Editing a minibinder against CorA

The surface this binder covers on CorA, a magnesium and cobalt transport protein from Paenibacillaceae, is built from helices and adjoining loops. Acidic side chains and histidines line the helices, while the loops supply aromatic rings. All structures and binding effects here are computed, and none has been measured.

Target sequence: MERTPKERLCWLLRLYKDKEIEAETFCDEFHLTYNHDLDDKLTETERVLFREIAAVAARFSPFEEDHQKYPGVYFTTEDVERVVERGMLDDSFFF

Starting binder, 63 residues: MSERKRELLAEYDQLPPDGPLVSLRYVRRAIEQGDFDRAARLIEAYREAIENGEDAFYELIRQ

The two are predicted to dock like this:
């Protein structure tokens, strides 16, 4: 694969925005790439954006029982959609 | 539901949701998929990651 970790994060965002992948796949791949693979230097804007999205991705659960057991700990699909939508308002910074 | 699954769900329910590994979905997904050996290894790695660092947990989820 020819993508750097930062390019992979941007690619995952585009795939999710375009509905090519679902929330669980997006959150898994974004979380792993951000927390384990990312070694790029980021601008302050990029660092803030990726951190906010990764925090949501790390705590996403598709399981209703998780949301019931730990209210306020996990994020829903709607939460993922909202954080991605907010971050993509400035997509001119990524391209 | 099998005895092994019930035991693993009980262990899952006791895992703390703090730290950067709050994405307990990997453990829960392995249990729901019936991959009990993997689920057990992920549970132990999650507990160890809280105390000692996250690298082992991430290596397991990449496998």
């Amino acid at each position: 694969m020819e993508r750097t970790p930062k390019e992979r994060l941007c690619w995952l965002l585009r795939l999710y925005k375009d509905k090519e992948i679902e929330a669980e796949t997006f959150c898994d791949e974004f979380h792993l790439t951000y927390n384990h693979d990312l070694d790029d230097k980021l601008t302050e804007t990029e660092r803030v954006l990726f951190r906010e999205i990764a925090a949501v991705a790390a705590r996403f659960s598709p399981f209703e029982e998780d949301h019931q057991k730990y209210p306020g700990v996990y994020f829903t699909t709607e939460d993922v959609e909202r954080v991605v939508e907010r971050g993509m308002l400035d997509d001119s910074f990524f391209f | 539901m099998s005895e092994r699954k019930r035991e693993l769900l009980a262990e899952y329910d006791q895992l703390p949701p703090d730290g950067p590994l709050v994405s307990l979905r990997y453990v829960r997904r392995a249990i729901e998929q019936g991959d009990f050996d993997r689920a057990a290894r992920l549970i132990e790695a999650y507990r160890e990651a809280i105390e000692n660092g996250e690298d082992a947990f991430y290596e397991l989820i990449r496998q």

Each mutant is made from the best design so far. Residues belong to the binder unless marked as the target's.

The first mutant, L24V, shortens a helix 2 leucine resting on target Y74. Predicted binding is weaker, and the model finds no reliable placement. Valine may not reach the ring in this setting.

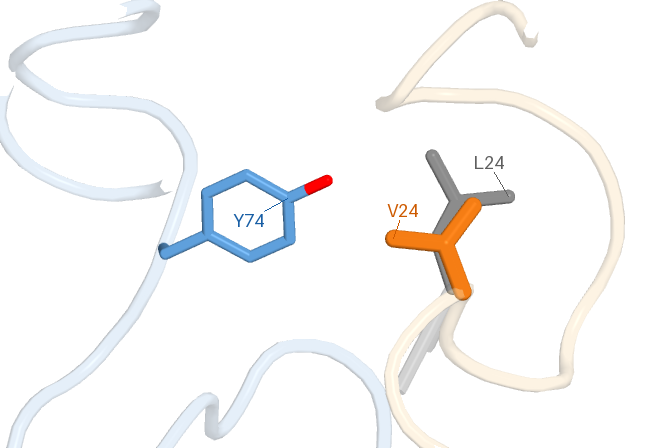
L24V beside target Y74, with the old side chain gray, the new one orange and target residues blue. Dashes in these pictures mark polar contacts in a single prediction; some don't hold up in repeat predictions, and the text doesn't count them.

Next is D13E/V22A/Y26R/Y58L. D13 forms a salt bridge with target K69, V22 grazes target A58, Y26 hydrogen-bonds to target D28, and Y58 lies across target H31, L32, N35 and H36. The mutant comes out behind in the prediction. With no dependable pose, the blame cannot be divided.

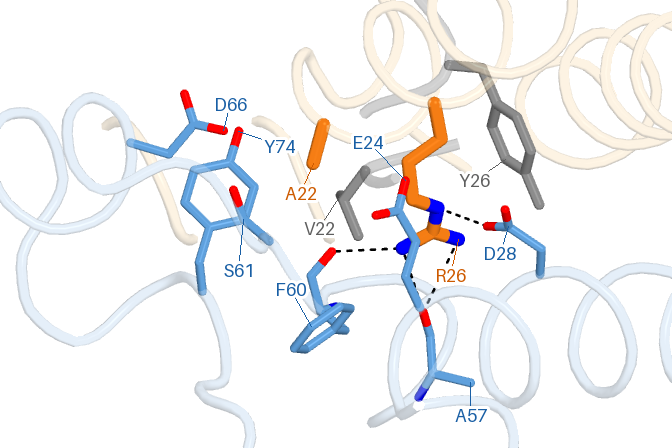
Y26R and V22A with target E24, D28, A57 and F60.

D13Y replaces the helix 1 aspartate that pairs with target K69 and makes backbone hydrogen bonds with target K69 and Y70. It is a predicted loss, with uncertain docking. Giving up the charge pair may cost more than a ring recovers here.

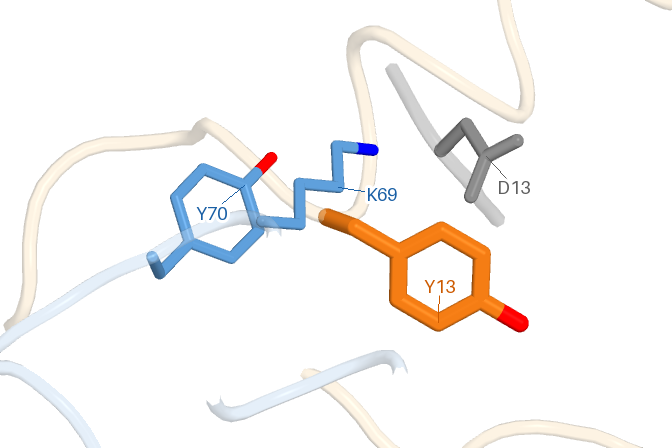
D13Y overlaid on the earlier pose, with target K69 and Y70.

Y58L alone removes the helix 4 ring that hydrogen-bonds to target H31 and covers its neighbours. Predicted binding is about the same, and the edit is not kept. Leucine still meets target N35 and H36, and R62 settles against target H36, perhaps compensating.

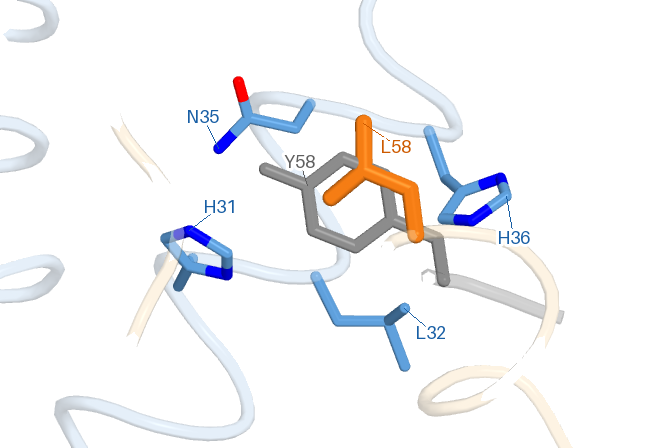
Y58L with target H31, L32, N35 and H36.

D13Y/Y26F changes the partners of target K69 and D28 together. This mutant is less likely to bind, by the model, and has no clear pose. The result resembles that of D13Y alone.

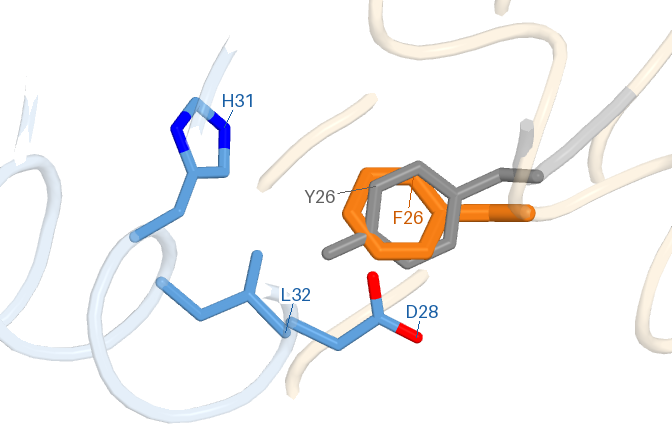
Y26F with target D28, H31 and L32.

Y26F by itself removes the hydroxyl from the tyrosine bonded to target D28. It comes out level in the prediction, so the starting design stays. Phenylalanine still leans on target D28, suggesting that the hydrogen bond is dispensable.

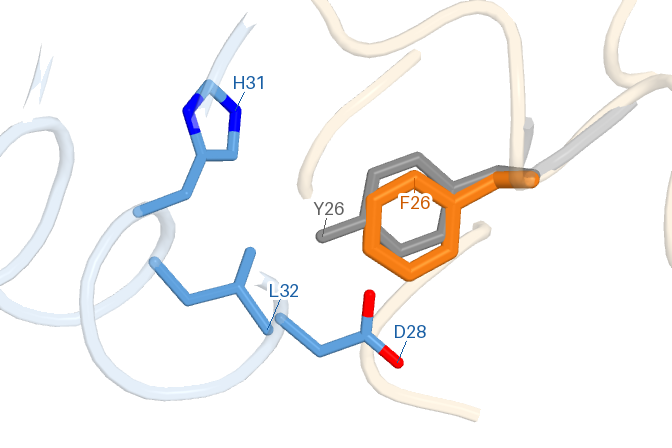
Y26F beside target D28, H31 and L32.

D13Y/L21R/Y26F/Y58L combines the edits facing target K69, D28 and H31 with one at L21, a loop residue without a steady contact. The result is a predicted gain, and all four edits carry forward. Y13 lies against target E65, D66, K69 and Y70 and hydrogen-bonds to target D66. R21 makes hydrogen bonds involving backbone atoms with target H31, N35 and H36, while F26 reaches target L32 and L58 touches target H36. The newly anchored loop may let Y13 settle where it previously could not, though L21R is never tested alone.

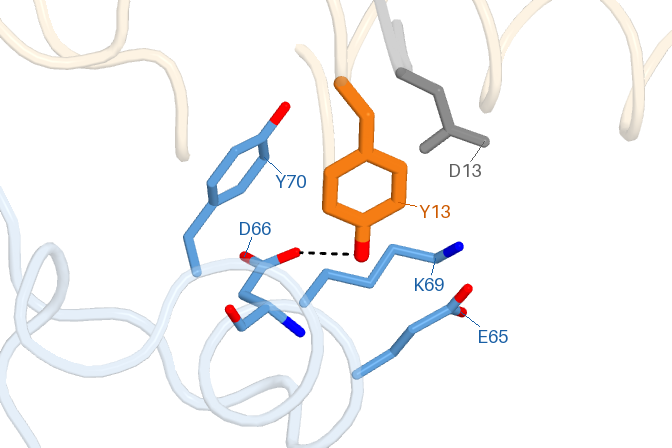
D13Y with target E65, D66, K69 and Y70.

In P17Y/R25Y/R29Y/E54L, the old P17 and E54 touch target V73 and H36 respectively. Both arginines form salt bridges with target D28; R29 also pairs with target E24, and R25 bonds to the backbone of target A57 and F60. Predicted binding is far weaker, with no trustworthy placement. Tyrosines probably cannot replace positive charges on this acidic patch, although the other edits may contribute.

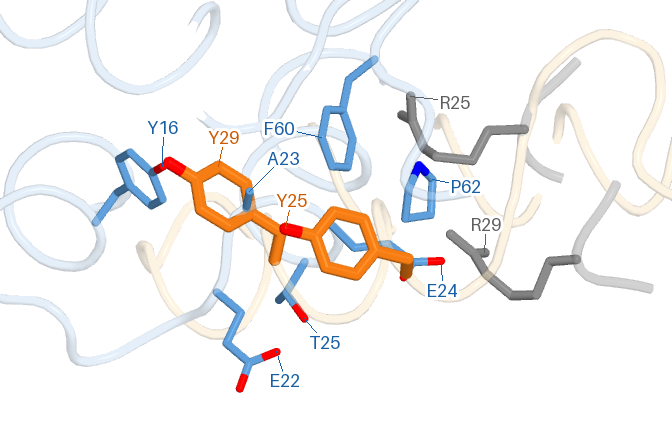
R25Y and R29Y overlaid on the earlier pose, with target E24, F60 and P62.

G19D/L24V changes a loop glycine with no steady contact and the leucine that now only brushes target Y74. The pair comes out ahead in the prediction and is kept. V24 sits against target R59 and Y74 and makes a backbone-to-backbone hydrogen bond with target A58, which D19 merely grazes. P20 gains contacts with target N35 and A54. Since L24V lost earlier, its effect seems to depend on D19 or the edits already adopted.

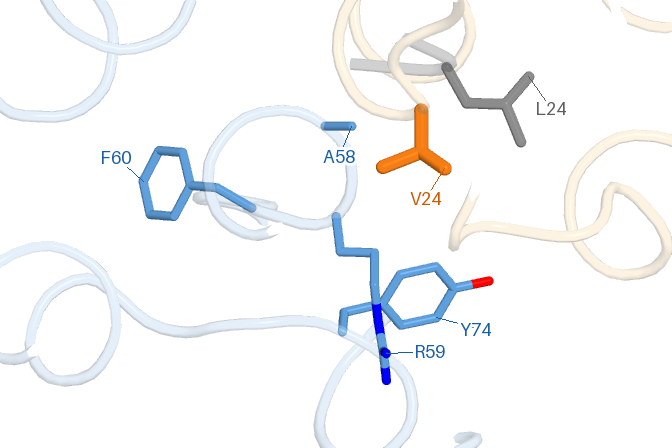
L24V with target A58, R59, F60 and Y74.

S23M/V24A enlarges the serine against target H31 and trims the valine against target R59 and Y74. A large predicted loss follows, and the docking becomes uncertain. Methionine may crowd a close approach, alanine may leave a gap, or both.

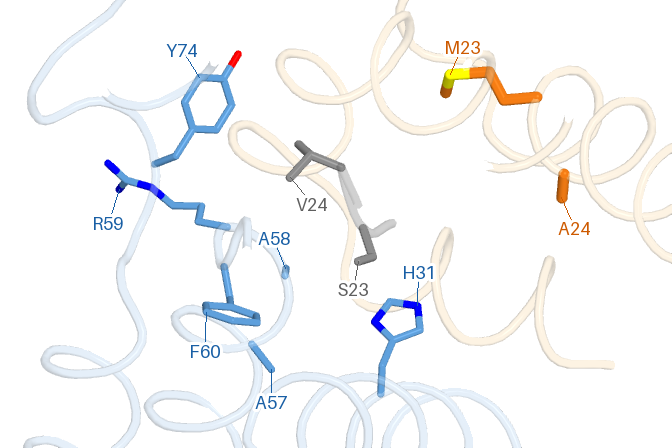
S23M and V24A overlaid on the earlier pose, with target H31, A58, R59 and Y74.

S23N/I61Y edits the same serine and the helix 4 isoleucine resting on target L32. By the model, this mutant is less likely to bind. N23 still touches target H31, but Y61 finds no steady partner and V24 loses its backbone bond to target A58. Either larger side chain could be disturbing the fit.

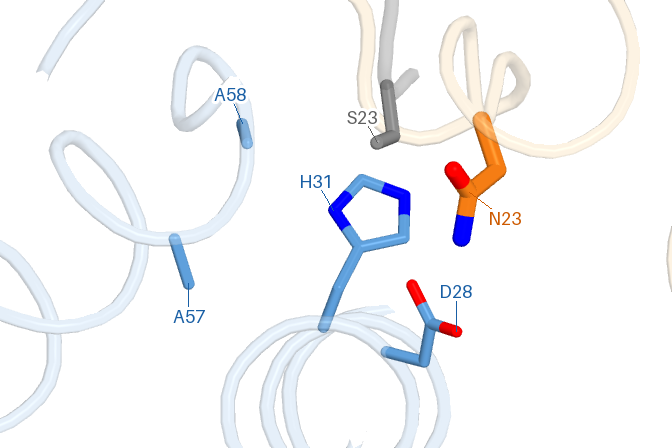
S23N with target D28, H31, A57 and A58.

Y12F/D19L/V22A/R62A alters Y12 and R62, which hydrogen-bond to target D66 and H36 respectively, and two loop residues that skim target A58. It falls far behind in the prediction and cannot be placed reliably. Losing those hydrogen bonds is a plausible cause, but no edit is isolated.

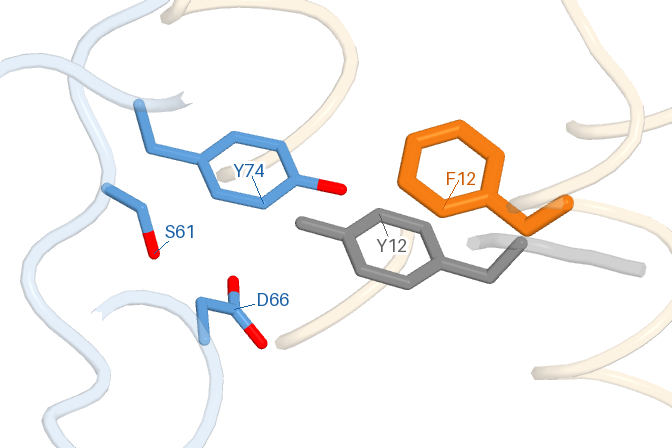
Y12F overlaid on the earlier pose, with target S61, D66 and Y74.

F57R puts a charge in place of a helix 4 ring that hardly meets target H31. Predicted binding is weaker. R57 makes no lasting contact, and P20 loses its backbone bond with target N35. The phenylalanine may support the binder's own fold and so help position the loop.

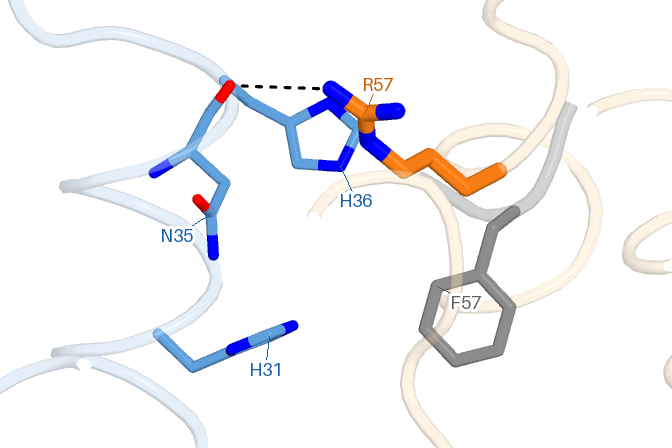
F57R with target H31, N35 and H36.

Y12H/P20Y/F26N/I61H spans the interface: Y12 bonds to target D66, P20 meets target N35 and A54, F26 lies on target D28, and I61 on target L32. The mutant is much less likely to bind, by the model, which settles on no pose. Polar replacements for nonpolar packing and the loss of proline's stiffness could each play a part.

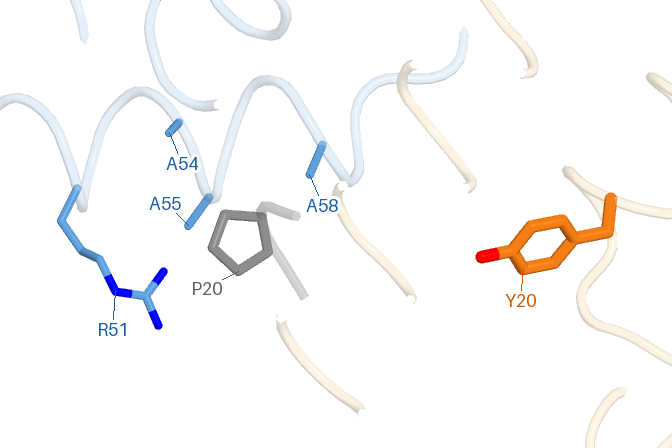
P20Y overlaid on the earlier pose, with target R51, A54, A55 and A58.

V22Y enlarges a loop valine in glancing contact with target H31 and A58. Predicted binding is stronger, making this the best design so far. Y22 rests against target H36, R21 regains a backbone bond with that histidine, and Y13 returns to target E65, although V24 loses its bond to target A58. The ring probably reaches surface that valine is too short to cover.

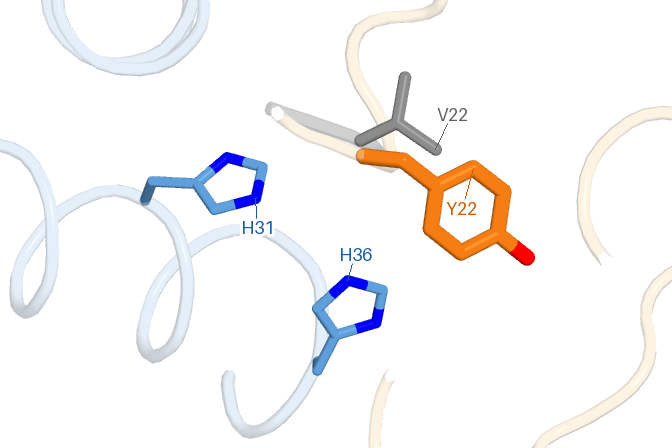
V22Y with target H31 and H36.

Y13H puts a smaller ring where tyrosine spans target E65, D66, K69 and Y70. The prediction is essentially unchanged, and tyrosine stays. H13 gives up target D66 but hydrogen-bonds to target E65 and keeps contact with target K69 and Y70, apparently an even trade.

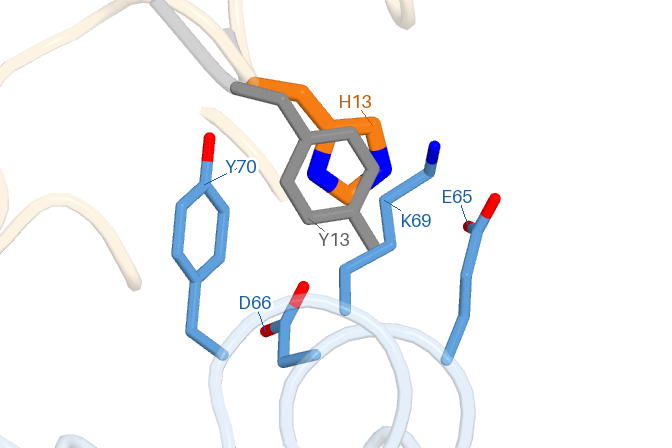
Y13H with target E65, D66, K69 and Y70.

Y12F/Y13A/P17L/R21V changes both tyrosines bonded to target D66, the proline on target V73 and the arginine bonded to target H36. The predicted loss is large. F12 and A13 scarcely reach the target, L17 shifts to target Y70, and V21 makes a backbone bond with target H31. P20, S23 and F26 also lose contacts. Releasing helix 1 from the target is a likely cause, though the edits cannot be separated.

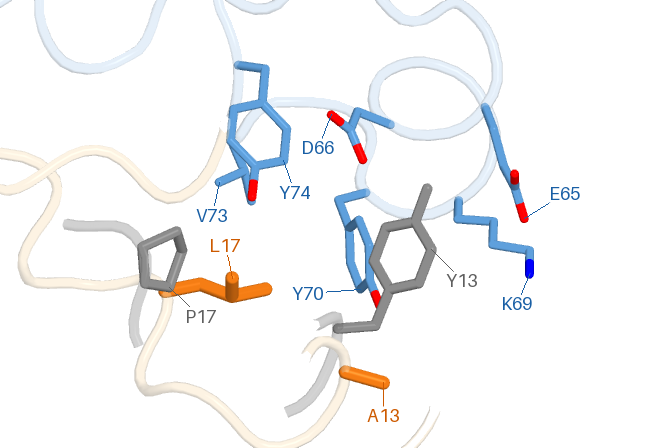
Y13A and P17L with target E65, D66, K69, Y70, V73 and Y74.

The best design overall is the V22Y mutant, which carries D13Y/G19D/L21R/V22Y/L24V/Y26F/Y58L. It comes out far ahead of the start in the prediction, with a confidently modelled interface.

Final sequence: MSERKRELLAEYYQLPPDDPRYSVRFVRRAIEQGDFDRAARLIEAYREAIENGEDAFLELIRQ

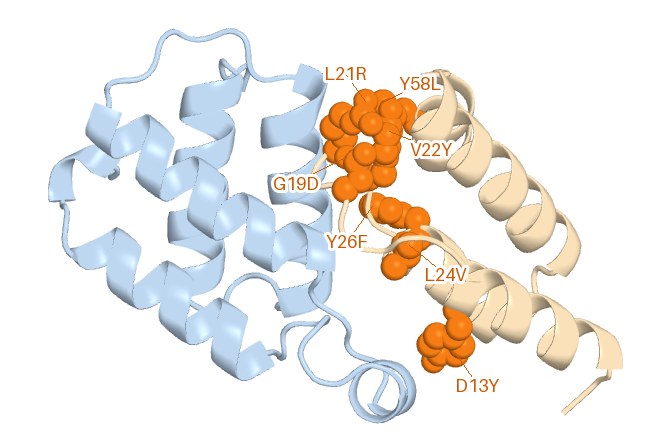
The final complex, with the target pale blue, the binder pale orange and side chains that differ from the start as orange spheres.

Against this target, the predictions favor positive charge on helix 2: R25 and R29 face the acidic patch of target E24 and D28, and R28, never edited, pairs with target E65 and D66. On helix 1 they favor rings that can hydrogen-bond, with tyrosine at 12 and, once the other edits are present, tyrosine or histidine at 13. In the loop, Y22 against target H36 has the clearest individual support, while D19 and R21 gain only in combinations.

Nonpolar side chains complete the modelled interface, with V24 on target Y74, F26 and I61 on target L32, and L58 on target H36; tyrosine does about as well at 26 and 58 in the starting design. The predictions disfavor arginine at 57 and, on the less direct evidence of combined edits, replacing R25 and R29 with aromatics, removing the Y12 hydroxyl, enlarging S23, cutting 13 or 24 down to alanine, or putting a polar ring at 61.